# Editing a nanobody against an Ermolyevavirinae tail assembly chaperone

The starting design was a 120-residue nanobody that lay across helices and strands of its target, a tail assembly chaperone from Ermolyevavirinae. All structures here were modeled, and every effect on binding is a computed estimate that no experiment has tested.

Target sequence: MKLNLAALALDSKTSEFEFPGIPGFKVKLTYLSREARRKLQDKCKVQKFDDQSGLPYMDLDVDMYTQEYVKSAINGWSGLTLNKVAKLILIDTKEVEDPDAEIEFDVETAIQLVKLSESFDNWVTSKLALIDNFRD

Starting design: QVQLVESGGGMVQPGGSLRLSCAASGFTISSAHMSWVRRAPGKGPEWVSTIISTLGLTSYADSVKGRFTISRDNAKNTLYLQMNSLKPEDTALYYCATSGGEDLSTYAHWGQGTQVTVSS

Computed backbone of the complex, before any changes:
């Protein structure tokens, strides 16, 4: 049988993981295929112009790429509260009405958490680095 | 004071390999997005590759995909570009660059560049 791997390949796989050391905090992560990552990256390339020559060149829109990647790769969470966020970043919860209330998933909040927490960034990165993490 | 110093360039035959280094000082490279940009003789700048501080995301120009690999060593505060399967078209002065902060649309800091020459 002639095998066409491209026809069988999936663009992504989503799995749910509990964040280590924070019981009840679960995050839905999506592993993107190499082709899916390439297509996402290509959407974020922009034409710019060299100040001296006026000639066009292609560059990467870093903010757009970060947003599009997080939108694709982090697809939800449950069990996150402000008290649990305090285990990931240094924050003041003293004047918050209910620091144990669940924080709804939002892409912008996820981007903030990745930017502010090295431990969250590293964990997400390590999970997404290995397809084996998405094989159950 | 931000400084970027490139090294590792040289002459190589087509199909050869080189690894460029960019030693950074005055800031922590893991906190910034870092890029390689090249300029061939008589041509404007060409973006080559970027590594983003968030999630360690990498991106490559179509002309180098599959041949070049950007990486960093946070302990040494050093950015790398591994260049394999080099072609005469890769001949250029290679710069590392960073925005130096919050302005992600422009490169505020550049090194002096390191020359890569690919010829028979």
């Amino acid at each position: 049988m002639k095998l066409n791997l491209a026809a069988l390949a999936l663009d992504s796989k989503t799995s749910e993981f509990e964040f280590p050391g924070i019981p009840g905090f679960k995050v839905k992560l999506t592993y993107l295929s190499r082709e899916a990552r390439r297509k996402l990256q290509d959407k974020c390339k922009v034409q710019k112009f060299d100040d001296q020559s006026g000639l066009p060149y292609m560059d990467l829109d870093v903010d757009m790429y970060t947003q599009e990647y997080v939108k694709s790769a982090i697809n939800g969470w449950s069990g996150l509260t402000l008290n649990k966020v305090a285990k990931l970043i240094l924050i003041d919860t003293k004047e918050v009405e209910d620091p144990d209330a669940e924080i709804e998933f939002d892409v912008e909040t996820a981007i903030q958490l990745v930017k502010l927490s090295e431990s969250f960034d590293n964990w997400v990165t390590s999970k997404l680095a290995l397809i084996d993490n998405f094989r159950d | 004071q931000v400084q970027l110093v490139e090294s590792g360039g040289g002459m190589v035959q087509p199909g050869g390999s080189l690894r460029l280094s960019c030693a950074a000082s005055g800031f922590t490279i893991s906190s910034a997005h870092m890029s390689w940009v090249r300029r061939a003789p008589g041509k404007g700048p060409e973006w080559v590759s970027t590594i983003i501080s968030t999630l360690g995301l990498t991106s490559y120009a179509d002309s180098v995909k599959g041949r070049f690999t950007i990486s960093r060593d946070n302990a040494k505060n050093t950015l790398y570009l591994q260049m394999n399967s080099l072609k005469p078209e890769d001949t250029a002065l290679y710069y590392c660059a960073t925005s130096g902060g919050e302005d992600l649309s422009t490169y505020a800091h550049w090194g002096q560049g390191t020359q890569v020459t690919v010829s028979s």

Numbering runs sequentially along each chain and follows no antibody scheme. The binder's CDR2 met the helices, with I52, L55 and L57 against a surface that included target V62, Y65, Y69, V114 and V124. Its framework covered the strands, where W47 rested on target K45, D59 and L60, and binder R39 and D62 formed salt bridges with target D50 and K45, respectively. CDR3 reached target K48, D59 and D63.

Each design was made from, and compared with, the best one so far, called the parent.

## Design 1: L55→H

Binder L55, in CDR2, sat among target Y69, V114, D121 and V124 and made a backbone hydrogen bond to D121. Histidine there brought a large predicted loss. The variant had no reliable pose, possibly because a polar ring suits this mostly hydrophobic pocket poorly.

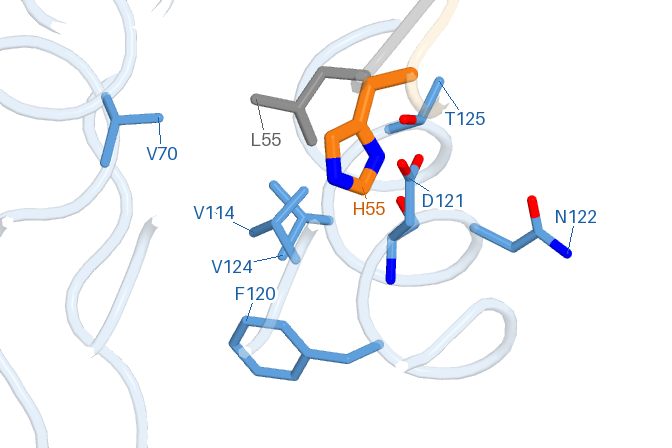
L55→H laid onto the parent's pose, with the old side chain gray, the new one orange and target residues, including V114, D121 and V124, blue. Throughout, dashed lines are the polar contacts of just the one model drawn; the description keeps to bonds found in a majority of the models.

## Design 2: S99→I

Binder S99, in CDR3, had no steady contact with the target. With isoleucine in its place, the design was superior by the score. I99 only grazed target V62, but it may have extended the nonpolar surface that binder H33 and I52 already offered that valine. The edit was carried forward.

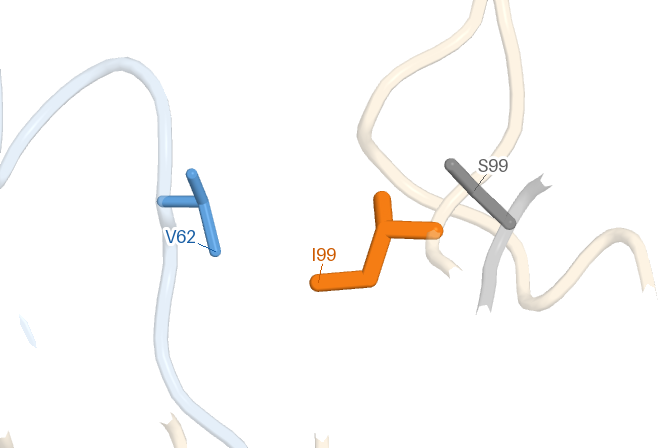
S99→I beside target V62.

## Design 3: L55→H and L104→G

Histidine again replaced binder L55, next to target Y69, V114 and V124, while glycine replaced CDR3 residue L104, which leaned on target D63. The pair was far inferior by the score and could not be placed with confidence. L55→H had been costly alone, so this said little about the glycine.

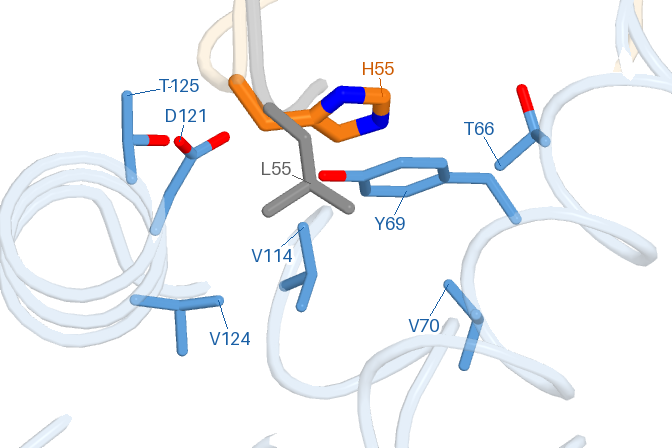
L55→H on the parent's pose, among target Y69, V114, D121 and V124.

## Design 4: S53→A

This edit removed the hydroxyl of binder S53, a CDR2 residue that just brushed target D121. A large predicted loss followed, with no dependable pose. So faint a contact did not explain the result, though the hydroxyl may help hold the loop's shape.

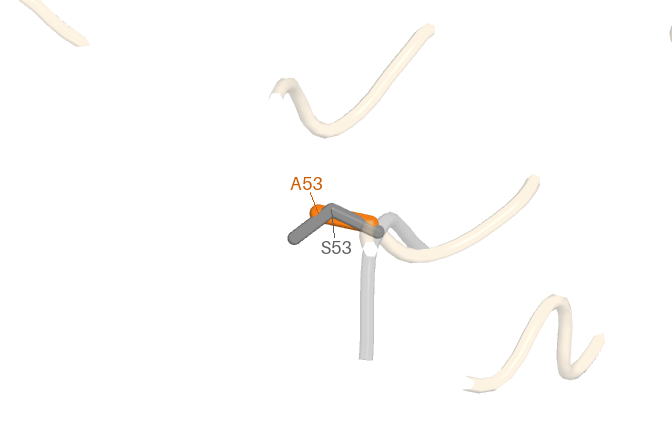
S53→A on the parent's pose, with no target residue close enough to draw.

## Design 5: S105→P

Proline replaced binder S105, which lightly touched target K48 from CDR3. By the score, the design was far inferior, and its placement was uncertain. Proline restricts the backbone and lacks an amide hydrogen, either of which could have disturbed the loop.

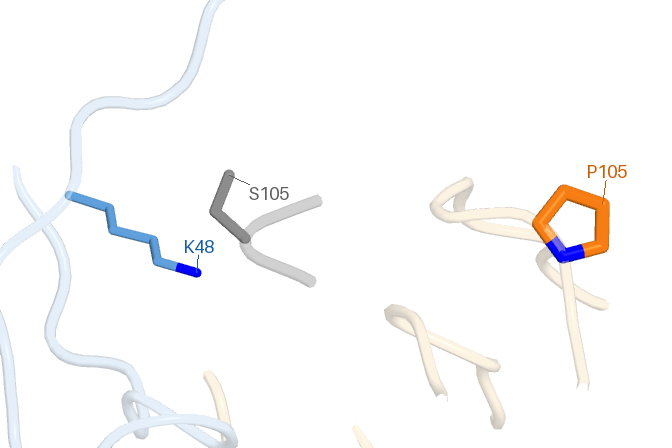
S105→P on the parent's pose, near target K48.

## Design 6: L57→W and T58→F

Two CDR2 residues became aromatic: L57, which lay against target Y65 and Y69, and T58, whose backbone hydrogen-bonded to Y65. The result was a large predicted loss. No convincing pose emerged; the rings may have crowded the target's tyrosines, but neither edit was tested alone.

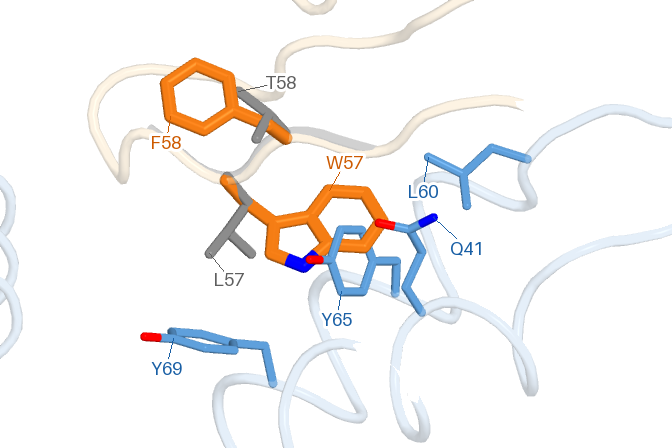
L57→W and T58→F on the parent's pose, with target Q41, L60, Y65 and Y69.

## Design 7: G101→E

Binder G101, a CDR3 residue without a lasting target contact, became glutamate. This design proved far inferior by the score and gave no reliable pose. No lost contact at that position accounted for it. Perhaps the loop, as it then stood, needed glycine's flexibility.

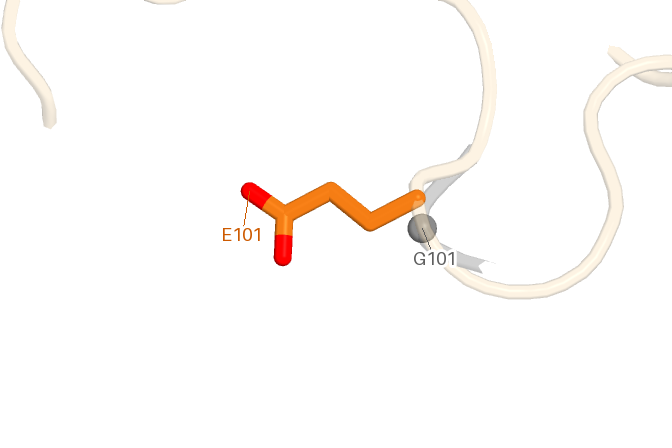
G101→E on the parent's pose, with no target residue near enough to show.

## Design 8: L55→F

Phenylalanine took the place of binder L55 against target Y69, V114 and V124. The predicted loss was large. Yet F55 kept those neighbors and the backbone hydrogen bond to target D121, and also reached target V70. The contacts alone did not explain the loss, which suggested that leucine's size and shape mattered as well as its hydrophobicity.

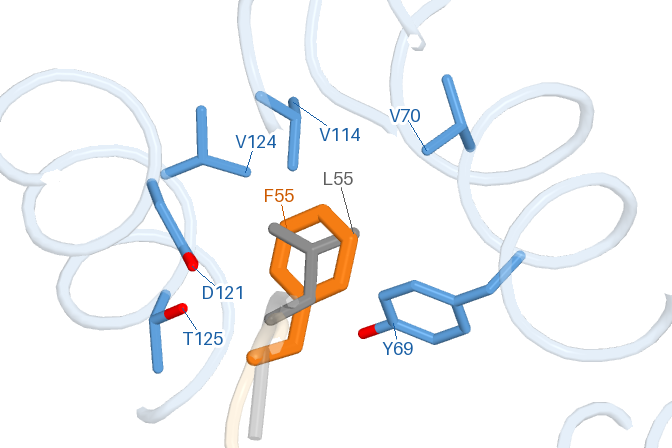
L55→F among target Y69, V70, V114, D121 and V124.

## Design 9: L55→Y and L57→K

Both CDR2 leucines changed, L55 in the pocket formed by target Y69, V114 and V124, and L57 on target Y65 and Y69. Tyrosine and lysine left the design far inferior by the score, without a trustworthy pose. A bulky ring in the pocket or a charge on the aromatic patch could each have been responsible.

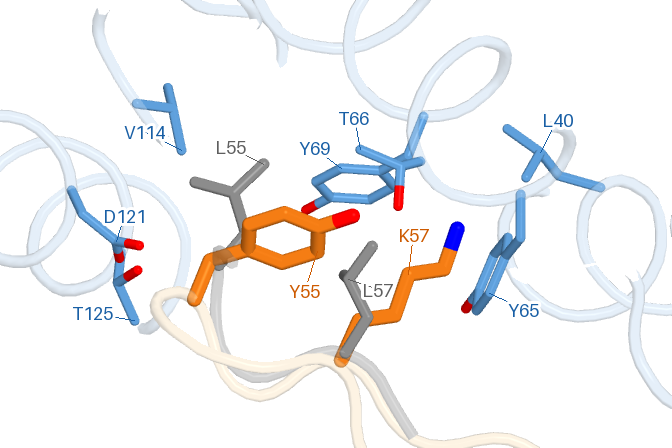
L55→Y and L57→K on the parent's pose, near target Y65, Y69, V114 and D121.

## Design 10: G101→E and L104→G

Two CDR3 edits were combined: glutamate for G101, which had no steady partner, and glycine for L104, which rested on target D63. Together they gave a predicted gain. G104 formed a backbone-to-backbone hydrogen bond with target V62 and another backbone hydrogen bond to D63, while E101 only skimmed D63.

Removing the leucine probably let the main chain approach the target, and may have restored flexibility lost at position 101. Comparison with design 7 showed that L104→G helped when E101 was present, but whether E101 added anything remained unknown. Both edits joined I99 in the new parent.

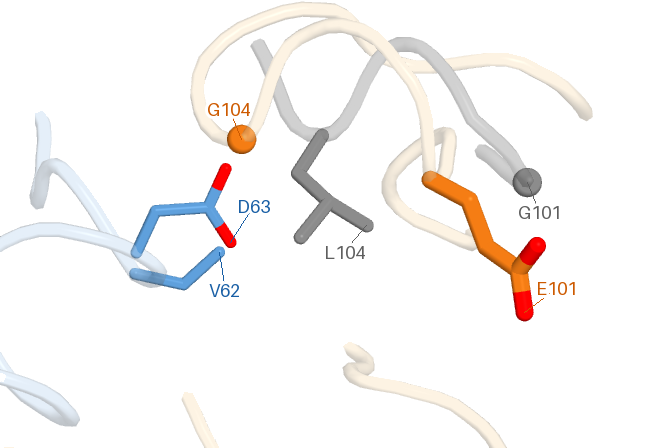
L104→G and G101→E beside target V62 and D63.

## Design 11: G56→E and Y107→R

Binder G56, in CDR2, made glancing contact with target T125, and Y107, in CDR3, lay against target D59 and hydrogen-bonded to it. Putting charges at both positions produced a large predicted loss and no settled pose. Arginine could in principle pair with D59, but it may have been repelled by nearby target K48, or glutamate may have strained the CDR2 turn.

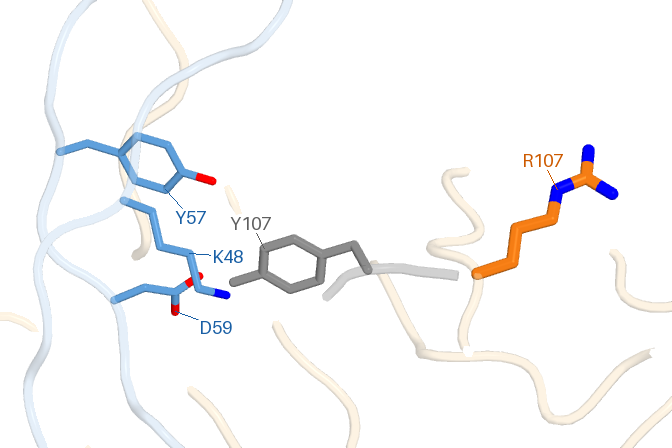
Y107→R on the parent's pose, with target K48, Y57 and D59.

## Design 12: Y107→H

Binder Y107, the partner of target D59, was changed alone to histidine. The design was inferior by the score. H107 held no steady contact, probably because the shorter side chain could not reach D59. Binder T58 gained a backbone hydrogen bond to target Q41, but those from binder G104 to target V62 and binder S105 to target K48 disappeared, suggesting that the tyrosine also steadied CDR3.

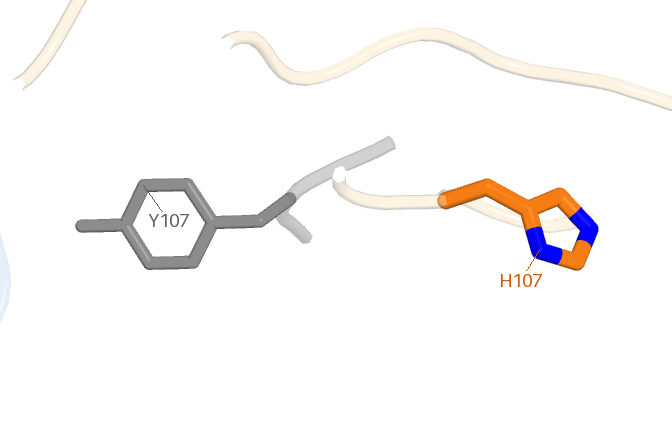
Y107→H with the parent laid onto the new pose and no target residue close enough to draw.

## Design 13: S105→D and Y107→K

In this parent, binder S105 made a backbone hydrogen bond to target K48, and binder Y107 engaged target D59. Aspartate and lysine at these positions led to a large predicted loss. Although each charge was opposite to that of its target neighbor, no reliable pose formed. Losing the tyrosine likely contributed, but the two effects could not be separated.

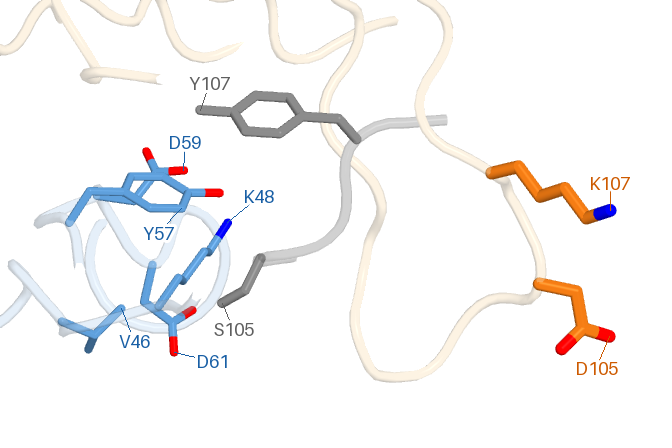
Y107→K and S105→D on the parent's pose, near target K48, Y57, D59 and D61.

## Design 14: T50→V and T54→E

In CDR2, T50 touched target L60, and T54 touched target V114, K115 and D121. The valine and glutamate variant scored as far inferior, and its position on the target was unresolved. Glutamate may have been repelled by D121 despite the neighboring lysine, or the T50 hydroxyl may have mattered.

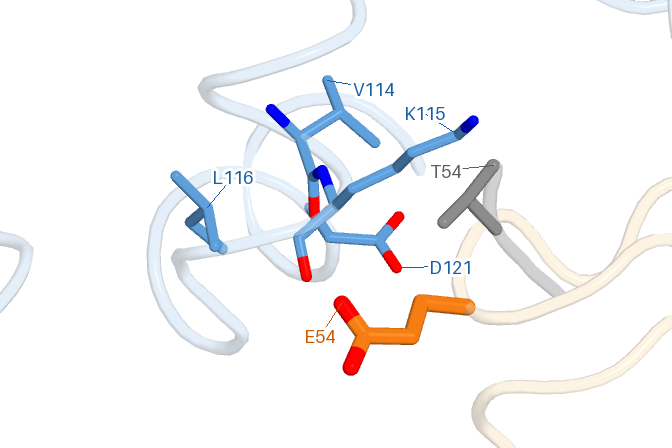
T54→E on the parent's pose, with target V114, K115, L116 and D121.

## Design 15: I99→L

Binder I99, by now seated against target V62, became leucine. The score was essentially unchanged. L99 also contacted V62, although binder G104 lost its backbone bond with that residue. Either aliphatic shape seemed to serve, and the parent kept I99.

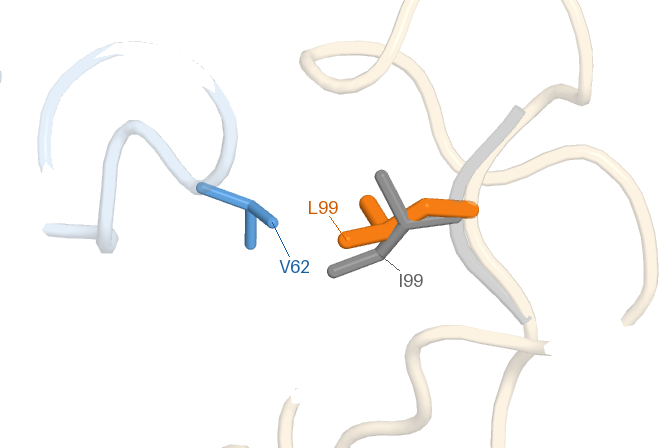
I99→L beside target V62.

## Design 16: L57→I

The reverse swap was made at binder L57, on target Y65 and Y69. It caused a large predicted loss and left no credible pose. The two side chains have the same mass and similar hydrophobicity, so branching closer to the backbone may have spoiled the fit or the loop's conformation.

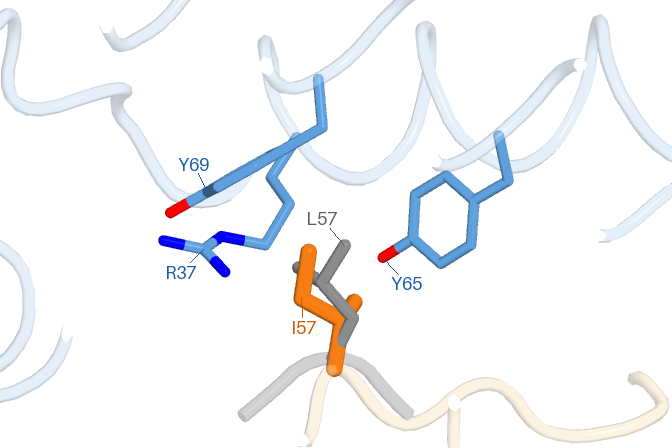
L57→I on the parent's pose, near target R37, Y65 and Y69.

## Design 17: T50→E and S105→M

Glutamate replaced binder T50, against target L60, and methionine replaced binder S105, whose backbone bonded to target K48. The combination was far inferior by the score and could not be positioned reliably. Burying a charge beside L60 was a plausible cause, though the methionine could not be ruled out.

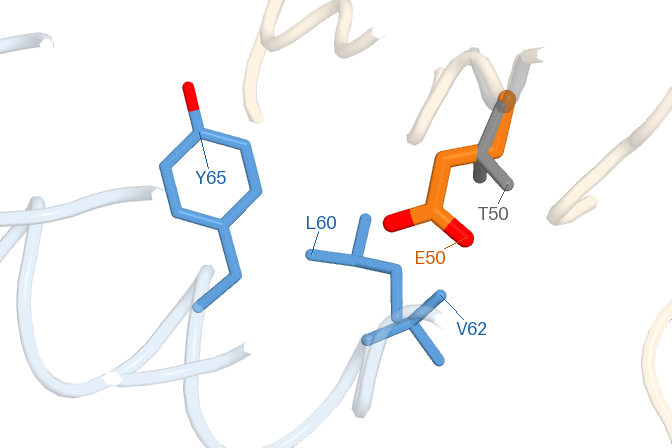
T50→E on the parent's pose, with target L60, V62 and Y65.

## Design 18: S105→Q

Binder S105, with its backbone bond to target K48, became glutamine. There was no clear predicted gain or loss. Q105 kept that bond, lay against target K48 and D61, and hydrogen-bonded to D61. The cost of ordering a longer polar side chain may have offset these additions. The parent retained S105.

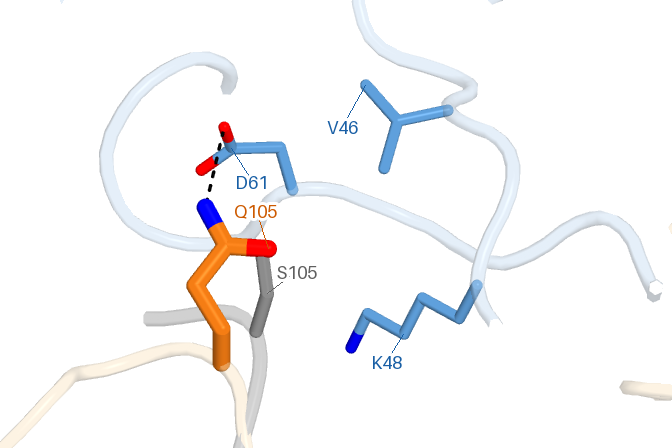
S105→Q with target V46, K48 and D61.

## The final design

Design 10 was the best overall, carrying S99→I, G101→E and L104→G, all in CDR3. It was far superior to the starting design by the score, and its interface was predicted with moderate confidence.

Final sequence: QVQLVESGGGMVQPGGSLRLSCAASGFTISSAHMSWVRRAPGKGPEWVSTIISTLGLTSYADSVKGRFTISRDNAKNTLYLQMNSLKPEDTALYYCATIGEEDGSTYAHWGQGTQVTVSS

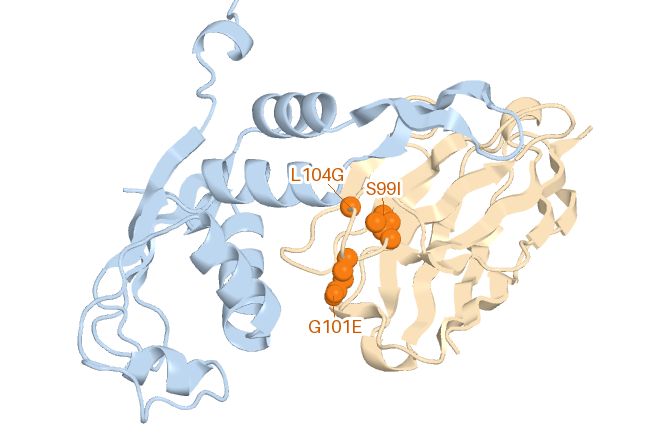
The whole final complex, with the target pale blue, the binder pale orange and the side chains that differ from the start as orange spheres.

## What this target wants from a binder

The predictions favored a CDR2 closely fitted to the target's helices, with leucine at binder position 55 against target Y69, V114 and V124, and leucine at 57 against target Y65 and Y69. They also favored keeping binder S53. Framework contacts from R39, P45, W47 and D62 persisted along the target's strands, though no edit tested them.

In CDR3, the models preferred an aliphatic residue at 99 beside target V62, glycine at 104 (alongside E101) for backbone bonds to target V62 and D63, and tyrosine at 107 for target D59. Position 105 accepted serine or glutamine.

By these predictions, the binder edits to avoid are rings at 55, isoleucine at 57, alanine at 53, proline at 105, histidine at 107, and glutamate at 101 while L104 remains. New charges at 50, 54, 56, 57, 105 and 107 also accompanied large predicted losses, but only in paired edits, so the case against each is less certain.